A nanobody against a bacterial S24/S26 peptidase domain

Let us begin with an isoleucine. It lies on a strand of our target, a bacterial Peptidase S24/S26A/S26B/S26C domain-containing protein, and offers a nonpolar surface to a nanobody's CDR3 loop. All structures and outcomes here are computed, and experiments might tell a different story.

The target is: MGWATGHIAKLKGGETVIFRPRGGSMTGKIESGQLCTVEPIADLSALNVGDIVLCKVNGNEYLHLVKAIQGQRFQIGNNRGFINGWIGPSAIYGICTRVEA

Our starting nanobody, numbered sequentially along the chain, is: QVQLVESGGGLVQAGDSLRLACAASGITDRIIHTGWFRQAPGKEREYIARINSNGRYTYYADSVKGRYTISRDNAKNTAYLQMNSLKPEDTANYYCAAKVLEEDSSGVELTNYWGQGTQVTVSS

Predicted structure:
Amino acid sequence: MGWATGHIAKLKGGETVIFRPRGGSMTGKIESGQLCTVEPIADLSALNVGDIVLCKVNGNEYLHLVKAIQGQRFQIGNNRGFINGWIGPSAIYGICTRVEA
Amino acid sequence: QVQLVESGGGLVQAGDSLRLACAASGITDRIIHTGWFRQAPGKEREYIARINSNGRYTYYADSVKGRYTISRDNAKNTAYLQMNSLKPEDTANYYCAAKVLEEDSSGVELTNYWGQGTQVTVSS
């Protein structure tokens, strides 16, 4: 069970979630402990490079950036230069639309 | 506090169109998304459409997809539901709902606000 398992379940049910992620991987966009609002996504064609998504890459849960989009494939990475990998649409559960103290 | 007022309901014939409006007032700057539910007599409330505050992300239930369009005018704090090709089975009380980010002394939470509803009746 990962840190976002409960959030993902709610997002799959169409519920918006709020939480305060910890860590430095998104420093510059999300500081540790900031309040994030994550909304469910029904239409992934609305995603742009630079959006922050709650997703799974190789079984691990991340709130990270869309780095590139090629058709139905999405490259995920943090804000410190690390690339998590490429995923399909079924592994993207929500989009972060607000970050605030 | 947010107040929601629906308008635009009425009696129409099958195949007609209606446009519902949901006007929000009060402290509206932390509305995350606005949506529409409907409830026919004796049935559970059905979530039919949602639009987020910046307008980029929408949801539609399969029962209305392709026939209904949700939109918003942020200058007026109003969400709209355009309902086309109406069928008798669309007859229901239609409720606007907003999900709002609120902070109090015990923390931050998401709160739902509801309008009082507007009746849509579609005759065959």
């Amino acid at each position: 069970m990962g840190w976002a398992t409960g959030h993902i379940a709610k997002l799959k049910g169409g519920e918006t979630v709020i939480f305060r992620p910890r860590g430095g991987s998104m420093t510059g966009k999300i500081e540790s402990g900031q309040l994030c609002t994550v909304e469910p996504i029904a239409d992934l064609s609305a995603l742009n490079v630079g959006d922050i998504v709650l997703c799974k890459v190789n079984g691990n849960e991340y709130l990270h950036l869309v780095k590139a989009i090629q058709g139905q494939r999405f490259q995920i990475g943090n804000n410190r230069g690390f690339i998590n990998g490429w995923i399909g649409p079924s592994a993207i559960y929500g989009i972060c639309t607000r970050v605030e103290a | 506090q947010v107040q929601l007022v629906e308008s635009g309901g009425g009696l129409v014939q099958a195949g007609d169109s209606l446009r519902l409006a949901c006007a929000a007032s009060g402290i509206t700057d932390r509305i995350i998304h606005t949506g529409w539910f409907r409830q026919a007599p004796g049935k559970e409330r059905e979530y039919i459409a949602r639009i987020n505050s910046n307008g980029r992300y929408t949801y539609y239930a399969d029962s209305v997809k392709g026939r209904y369009t949700i939109s918003r005018d942020n200058a007026k704090n109003t969400a709209y539901l355009q309902m086309n090709s109406l069928k008798p089975e669309d007859t229901a009380n239609y409720y606007c709902a907003a999900k709002v980010l609120e902070e109090d002394s015990s923390g931050v939470e998401l709160t739902n606000y509801w309008g009082q509803g507007t009746q849509v009746t579609v005759s065959s």

That isoleucine is the target's Ile18, and the binder's Leu101, Val108 and Leu110 gather around it. Elsewhere, CDR2 meets the target's Ala46, Asp51 and Ile95, while CDR1 reaches toward Glu39, Arg98 and Glu100. Every substitution is in the binder, and each design is compared with the best so far, the parent sequence.

The first design combines Ile32Leu, Arg56Phe, Tyr57Leu and Glu109Ile, and its predicted affinity is far lower. In the parent, CDR2's Arg56 forms a salt bridge with the target's Asp51 and a hydrogen bond to the Ala46 backbone, while Tyr57 rests on Ala46, Ile95 and Thr97. Phenylalanine can supply neither polar bond, and leucine lacks the ring. No reliable pose emerges, so these explanations are inferences.

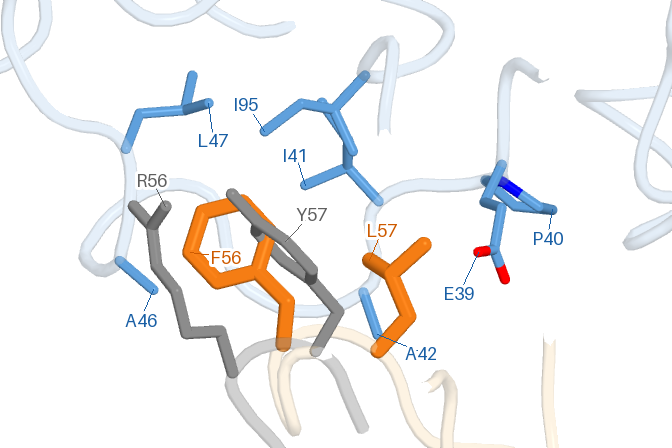
Tyr57Leu and Arg56Phe near the target's Ala46 and Ile95, with old side chains gray, new ones orange and target residues blue. Throughout, dashed lines are the polar contacts of just the one model drawn; only those that persist from model to model count as bonds in the text.

His33Gln in CDR1 with Val108Leu in CDR3 is predicted to destabilize the complex greatly. His33 hydrogen-bonds to the target's Thr16, and Val108 lies against Ile18 and Leu35. The longer leucine may fit that patch poorly, but the binder's placement becomes too uncertain to tell.

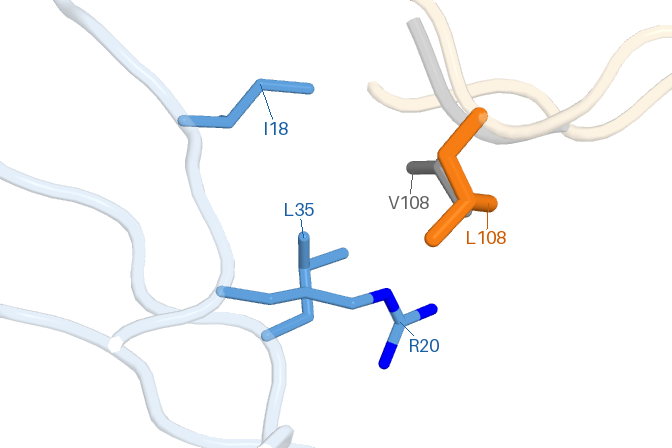
Val108Leu with the target's Ile18, Arg20 and Leu35.

Next come Arg30Asp, Ile32Leu, Asn52Asp and Glu109Met, together far inferior by the score. The parent's Arg30 pairs with the target's Glu100, though it also sits near the like-charged Arg98, and Asn52 leans on Glu39. The new aspartates would put negative charge beside both glutamates. Repulsion is plausible, although there is no dependable pose to check.

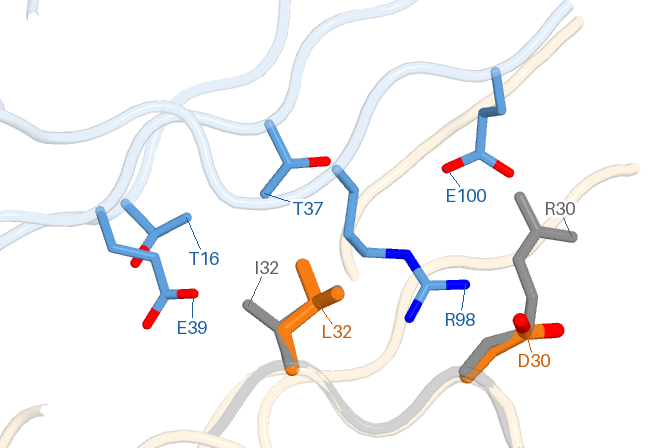
Ile32Leu and Arg30Asp laid onto the parent's pose, near the target's Thr37, Glu39, Arg98 and Glu100.

With Ile32His, Arg56Ile, Tyr57Val and Leu101Tyr, predicted affinity is much lower. Ile32 in CDR1 ordinarily covers the target's Thr37, Glu39 and Arg98, and Leu101 covers Ile18 and Leu35. Both become more polar rings, while CDR2 gives up its charge and ring at 56 and 57. Any of these could explain why no convincing complex is found.

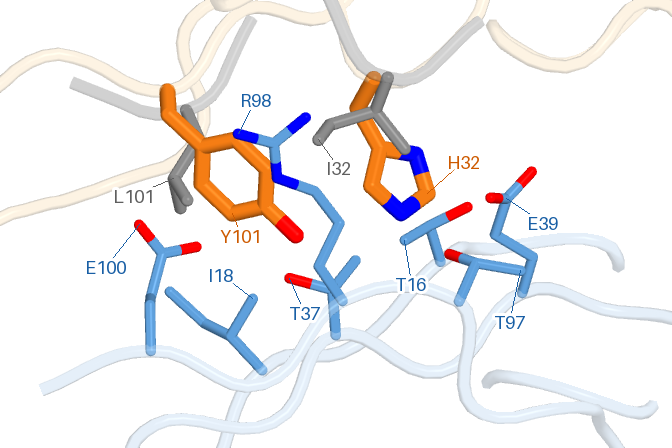
Leu101Tyr and Ile32His placed on the parent's pose, near the target's Ile18, Thr37 and Glu39.

Tyr59Phe and Leu110Ile are predicted to be strongly destabilizing. Tyr59 in CDR2 only grazes the target's Ala42, whereas Leu110 sits on Thr16, Val17 and Ile18. Isoleucine branches closer to the backbone, so perhaps shape matters here, but the new pose is unresolved.

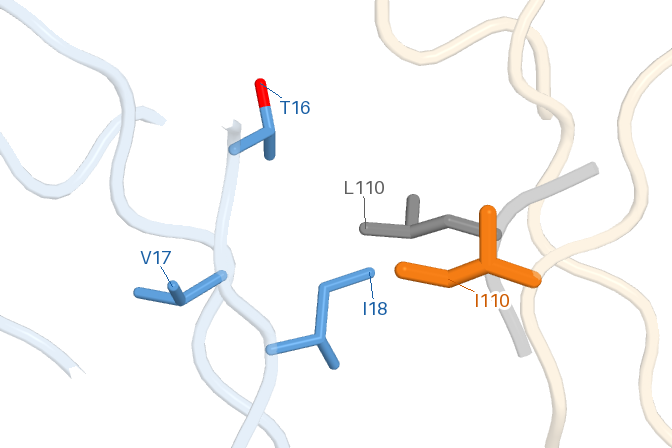
Leu110Ile beside the target's Thr16, Val17 and Ile18.

Now take Lys99Tyr, Leu101Met, Val108Glu and Glu109Ile, all in CDR3. This design is far inferior by the score. Lys99 and Glu109 make only glancing contact in the parent, but residues 101 and 108 cover the target's Ile18 and Leu35. Burying a glutamate there would probably be costly, though no trustworthy pose confirms it.

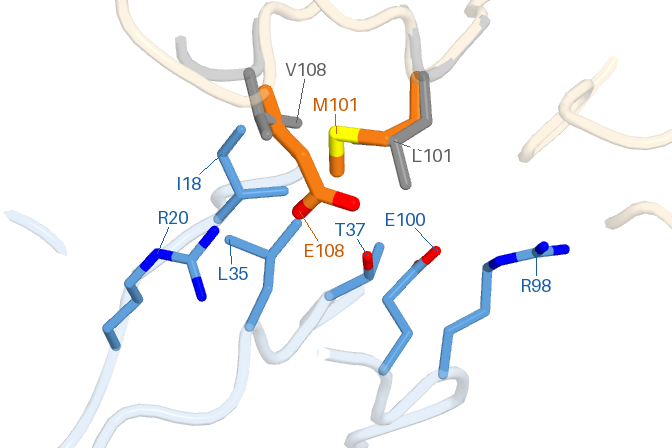
Leu101Met and Val108Glu overlaid on the parent's pose, near the target's Ile18 and Leu35.

His33Asn with Tyr57Phe gives a much higher predicted affinity. Asn33 gives up the hydrogen bond to the target's Thr16 and merely brushes Thr16 and Glu39. Phe57 keeps the packing on Ala46, Ile95 and Thr97. Shedding a hydroxyl may suit that largely nonpolar surface, but the contacts do not explain so large a gain or apportion it. Both substitutions enter the parent sequence.

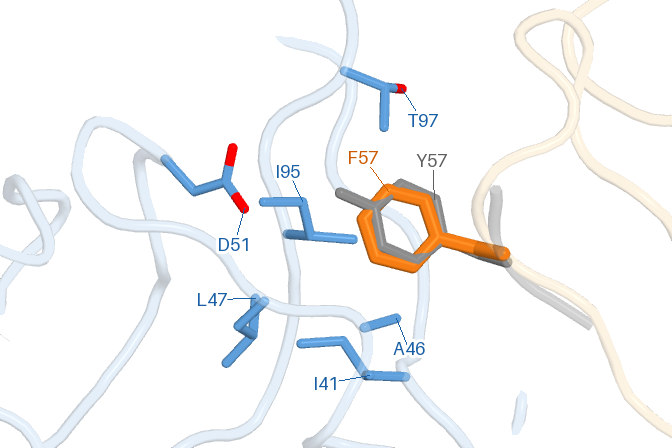
Tyr57Phe among the target's Ala46, Leu47, Ile95 and Thr97.

For Val108Ile with Leu110Asn, predicted affinity is far lower. Both parent residues touch the target's Ile18. Isoleucine adds bulk, and asparagine puts a polar amide where leucine lay, which could weaken the hydrophobic cluster. The model cannot settle on a pose.

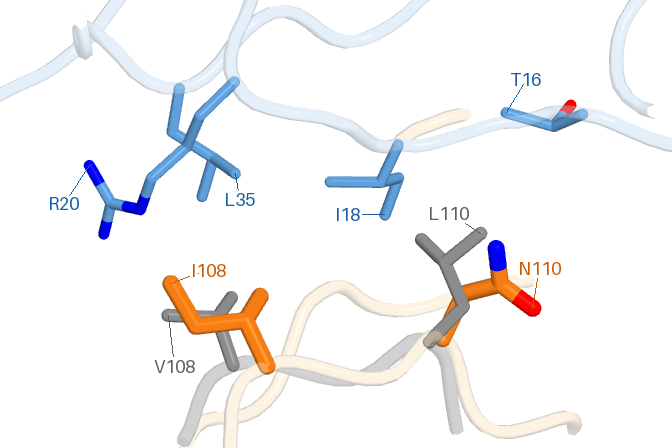
Val108Ile and Leu110Asn near the target's Thr16, Ile18 and Leu35.

The CDR2 pair Arg50Trp and Phe57Gln is predicted to destabilize the complex severely. Arg50 only skims the target's Gly14 and Pro40, while Phe57 is well seated on Ala46, Ile95 and Thr97. Glutamine seems a poor replacement for that ring, and tryptophan may crowd its neighbors, but the resulting geometry is uncertain.

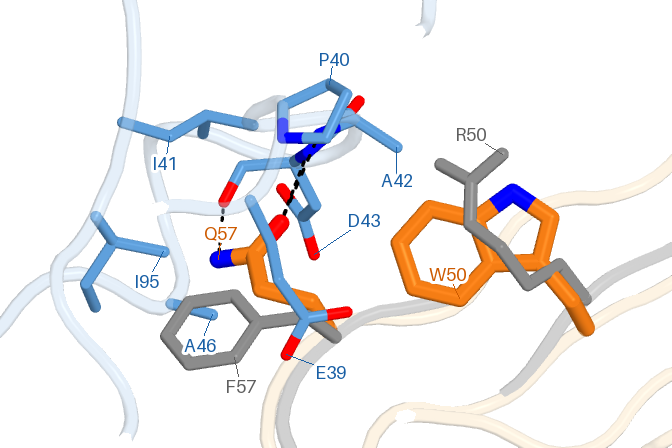
Phe57Gln and Arg50Trp near the target's Pro40, Ala46 and Ile95.

Arg50Asn, Arg56Phe, Thr58Ile and Leu110Phe make a design that is much inferior by the score. Residues 50 and 58 are peripheral in the parent. Likelier causes are the lost charge opposite the target's Asp51 and a bulky ring against Thr16 and Ile18, though again we have no reliable pose.

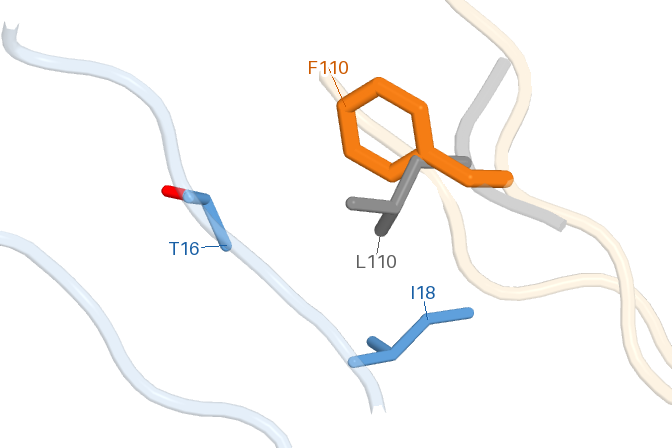
Leu110Phe laid onto the parent's pose beside the target's Thr16 and Ile18.

Val108Pro with Glu109Thr is predicted to stabilize the complex. Proline rests on the target's Ile18 and Leu35 as valine did, and threonine, like glutamate, just brushes Ile18. Since the contacts are alike, the benefit might come from a stiffer CDR3 or the removal of a charge. We carry both forward.

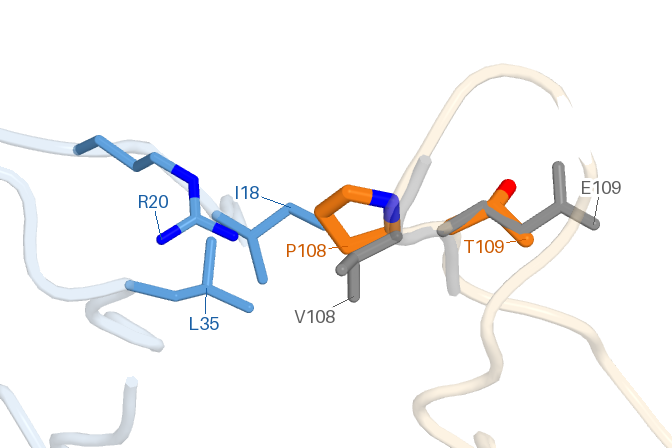
Val108Pro and Glu109Thr with the target's Ile18, Arg20 and Leu35.

Predicted affinity is far lower with Arg56Tyr and Phe57Leu. Tyrosine cannot replace the salt bridge to the target's Asp51, and leucine offers Ala46 and Ile95 no flat face. The binder has no well-defined placement, and the two effects cannot be separated.

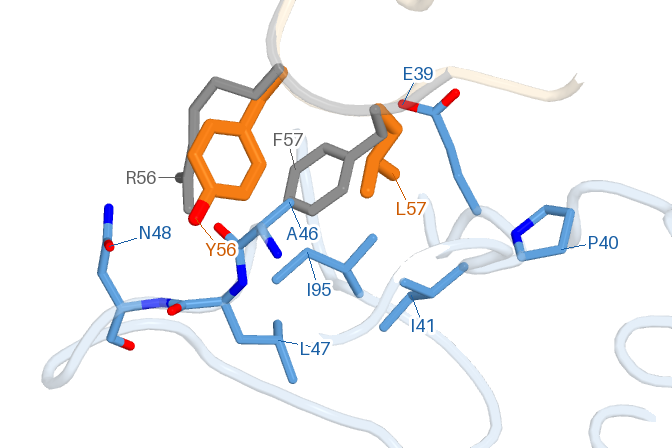
Phe57Leu and Arg56Tyr placed on the parent's pose, near the target's Ala46, Leu47 and Ile95.

Ile31Ser with Asn52Tyr is greatly inferior by the score. Residue 31 hardly touches the target's Arg98 either way. Tyr52 trades asparagine's hydrogen bond to Glu39 for one to the Pro40 backbone, and packs against Glu39 and Thr97. The binder's Asn33 gains a bond to Glu39, and Phe57 shifts from Thr97 toward Ile41 and Leu47. Meanwhile the binder's Ile32 loses Glu39 and its Tyr59 loses Ala42. The large ring seems to displace its neighbors.

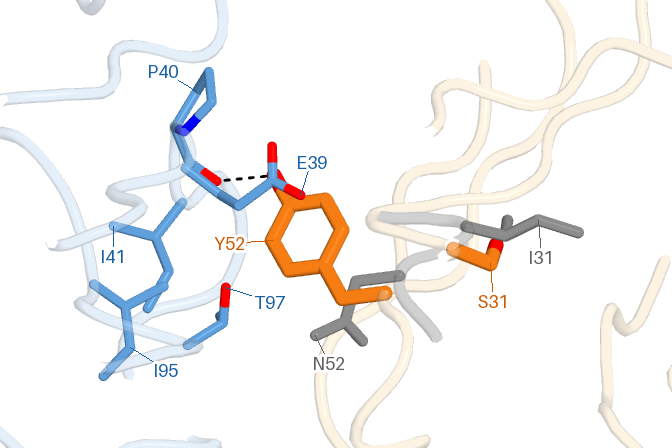
Asn52Tyr and Ile31Ser near the target's Glu39, Pro40 and Thr97.

Together, Arg50Lys, Tyr59Trp, Pro108Ser and Leu110Val are predicted to destabilize the complex greatly. Tyr59, which in this parent rests on the target's Ala42, grows larger, while serine and valine offer less nonpolar surface to Ile18. Thinner packing is a reasonable guess, absent a credible pose.

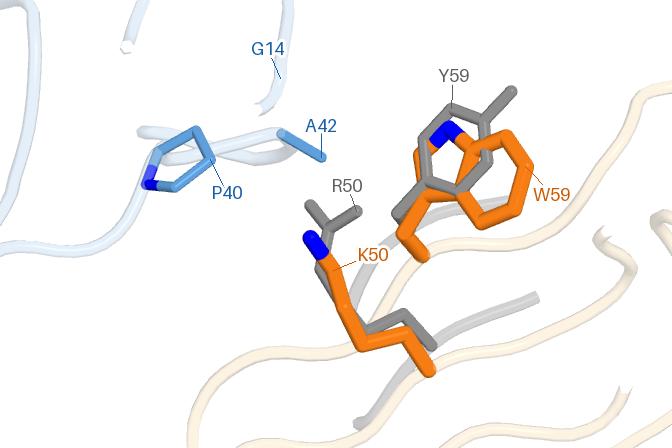
Arg50Lys and Tyr59Trp with the target's Gly14, Pro40 and Ala42.

With Asn52Ser, Lys99Leu, Glu103Asp and Asp104Thr, predicted affinity is higher. Ser52 largely withdraws from the target's Glu39, and the binder's Asn33 hydrogen-bonds to it instead. Leu99 packs against Thr16, which lysine only grazed, and the binder's Arg30 gains packing on the target's Arg98. Residues 103 and 104 in CDR3 make no steady contact before or after. The added packing may help, though no substitution is isolated. All four join the parent sequence.

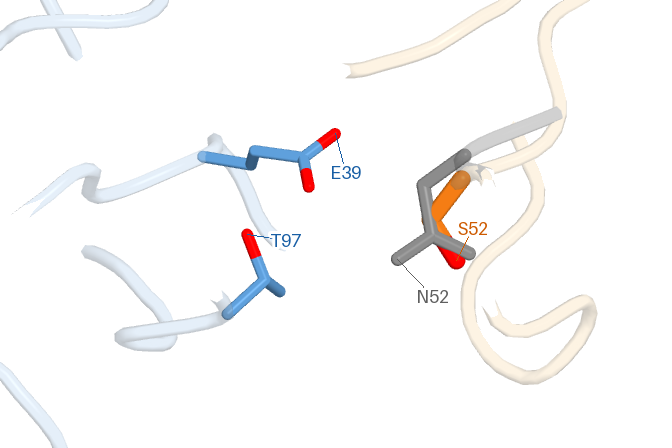
Asn52Ser beside the target's Glu39 and Thr97.

Thr109Trp with Leu110Met gives a much lower predicted affinity. Tryptophan remains at the fringe of the target's Ile18, and methionine keeps leucine's contacts with Thr16, Val17 and Ile18. The binder's Arg30 loses its packing on Arg98, but the contacts hardly account for so large a drop.

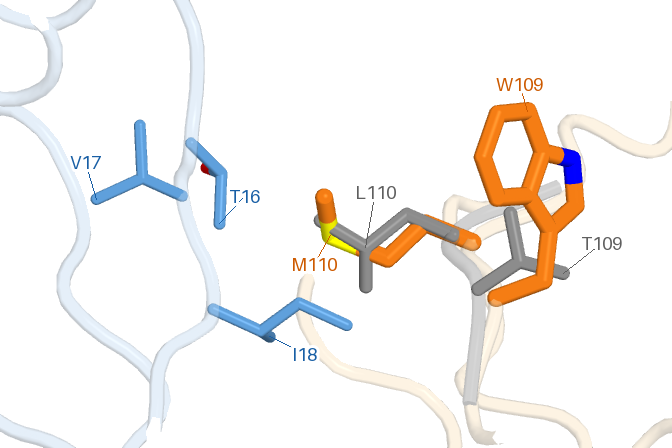
Leu110Met and Thr109Trp near the target's Thr16, Val17 and Ile18.

The best design overall therefore carries His33Asn, Asn52Ser, Tyr57Phe, Lys99Leu, Glu103Asp, Asp104Thr, Val108Pro and Glu109Thr. It is far superior to the start by the score, and its interface is predicted with confidence.

Its sequence is: QVQLVESGGGLVQAGDSLRLACAASGITDRIINTGWFRQAPGKEREYIARISSNGRFTYYADSVKGRYTISRDNAKNTAYLQMNSLKPEDTANYYCAALVLEDTSSGPTLTNYWGQGTQVTVSS

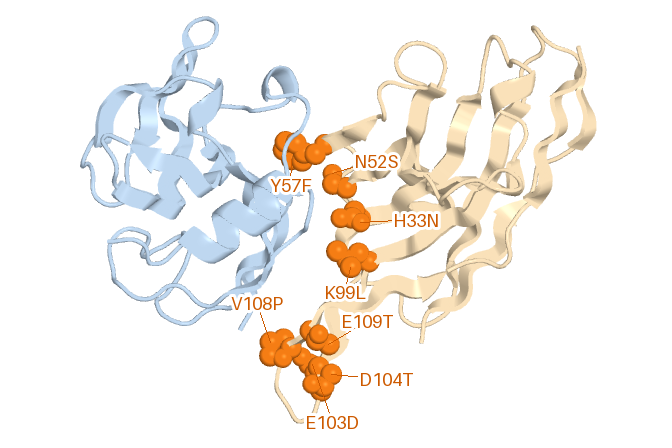
The whole final complex, with the target pale blue, the binder pale orange and side chains that differ from the start as orange spheres.

So what does this target want? In CDR3, the predictions favor nonpolar side chains of modest size: Leu101 and Pro108 over the target's Ile18 and Leu35, and Leu99 and Leu110 along the strand near its Thr16. In CDR2, they favor Arg56 opposite the target's Asp51, Phe57 on its Ala46, Ile95 and Thr97, and Tyr59 on its Ala42. Around the target's Glu39, they favor Ile32 for packing, Asn33 for a hydrogen bond and a small residue at 52, with the binder's Arg30 reaching the target's Glu100.

They argue against removing the charge at 56 or the ring at 57, replacing Leu110, adding bulk at 52, and placing acids against the target's glutamates or its hydrophobic patch. Every design changes several residues at once, so each of these preferences is an inference from combinations.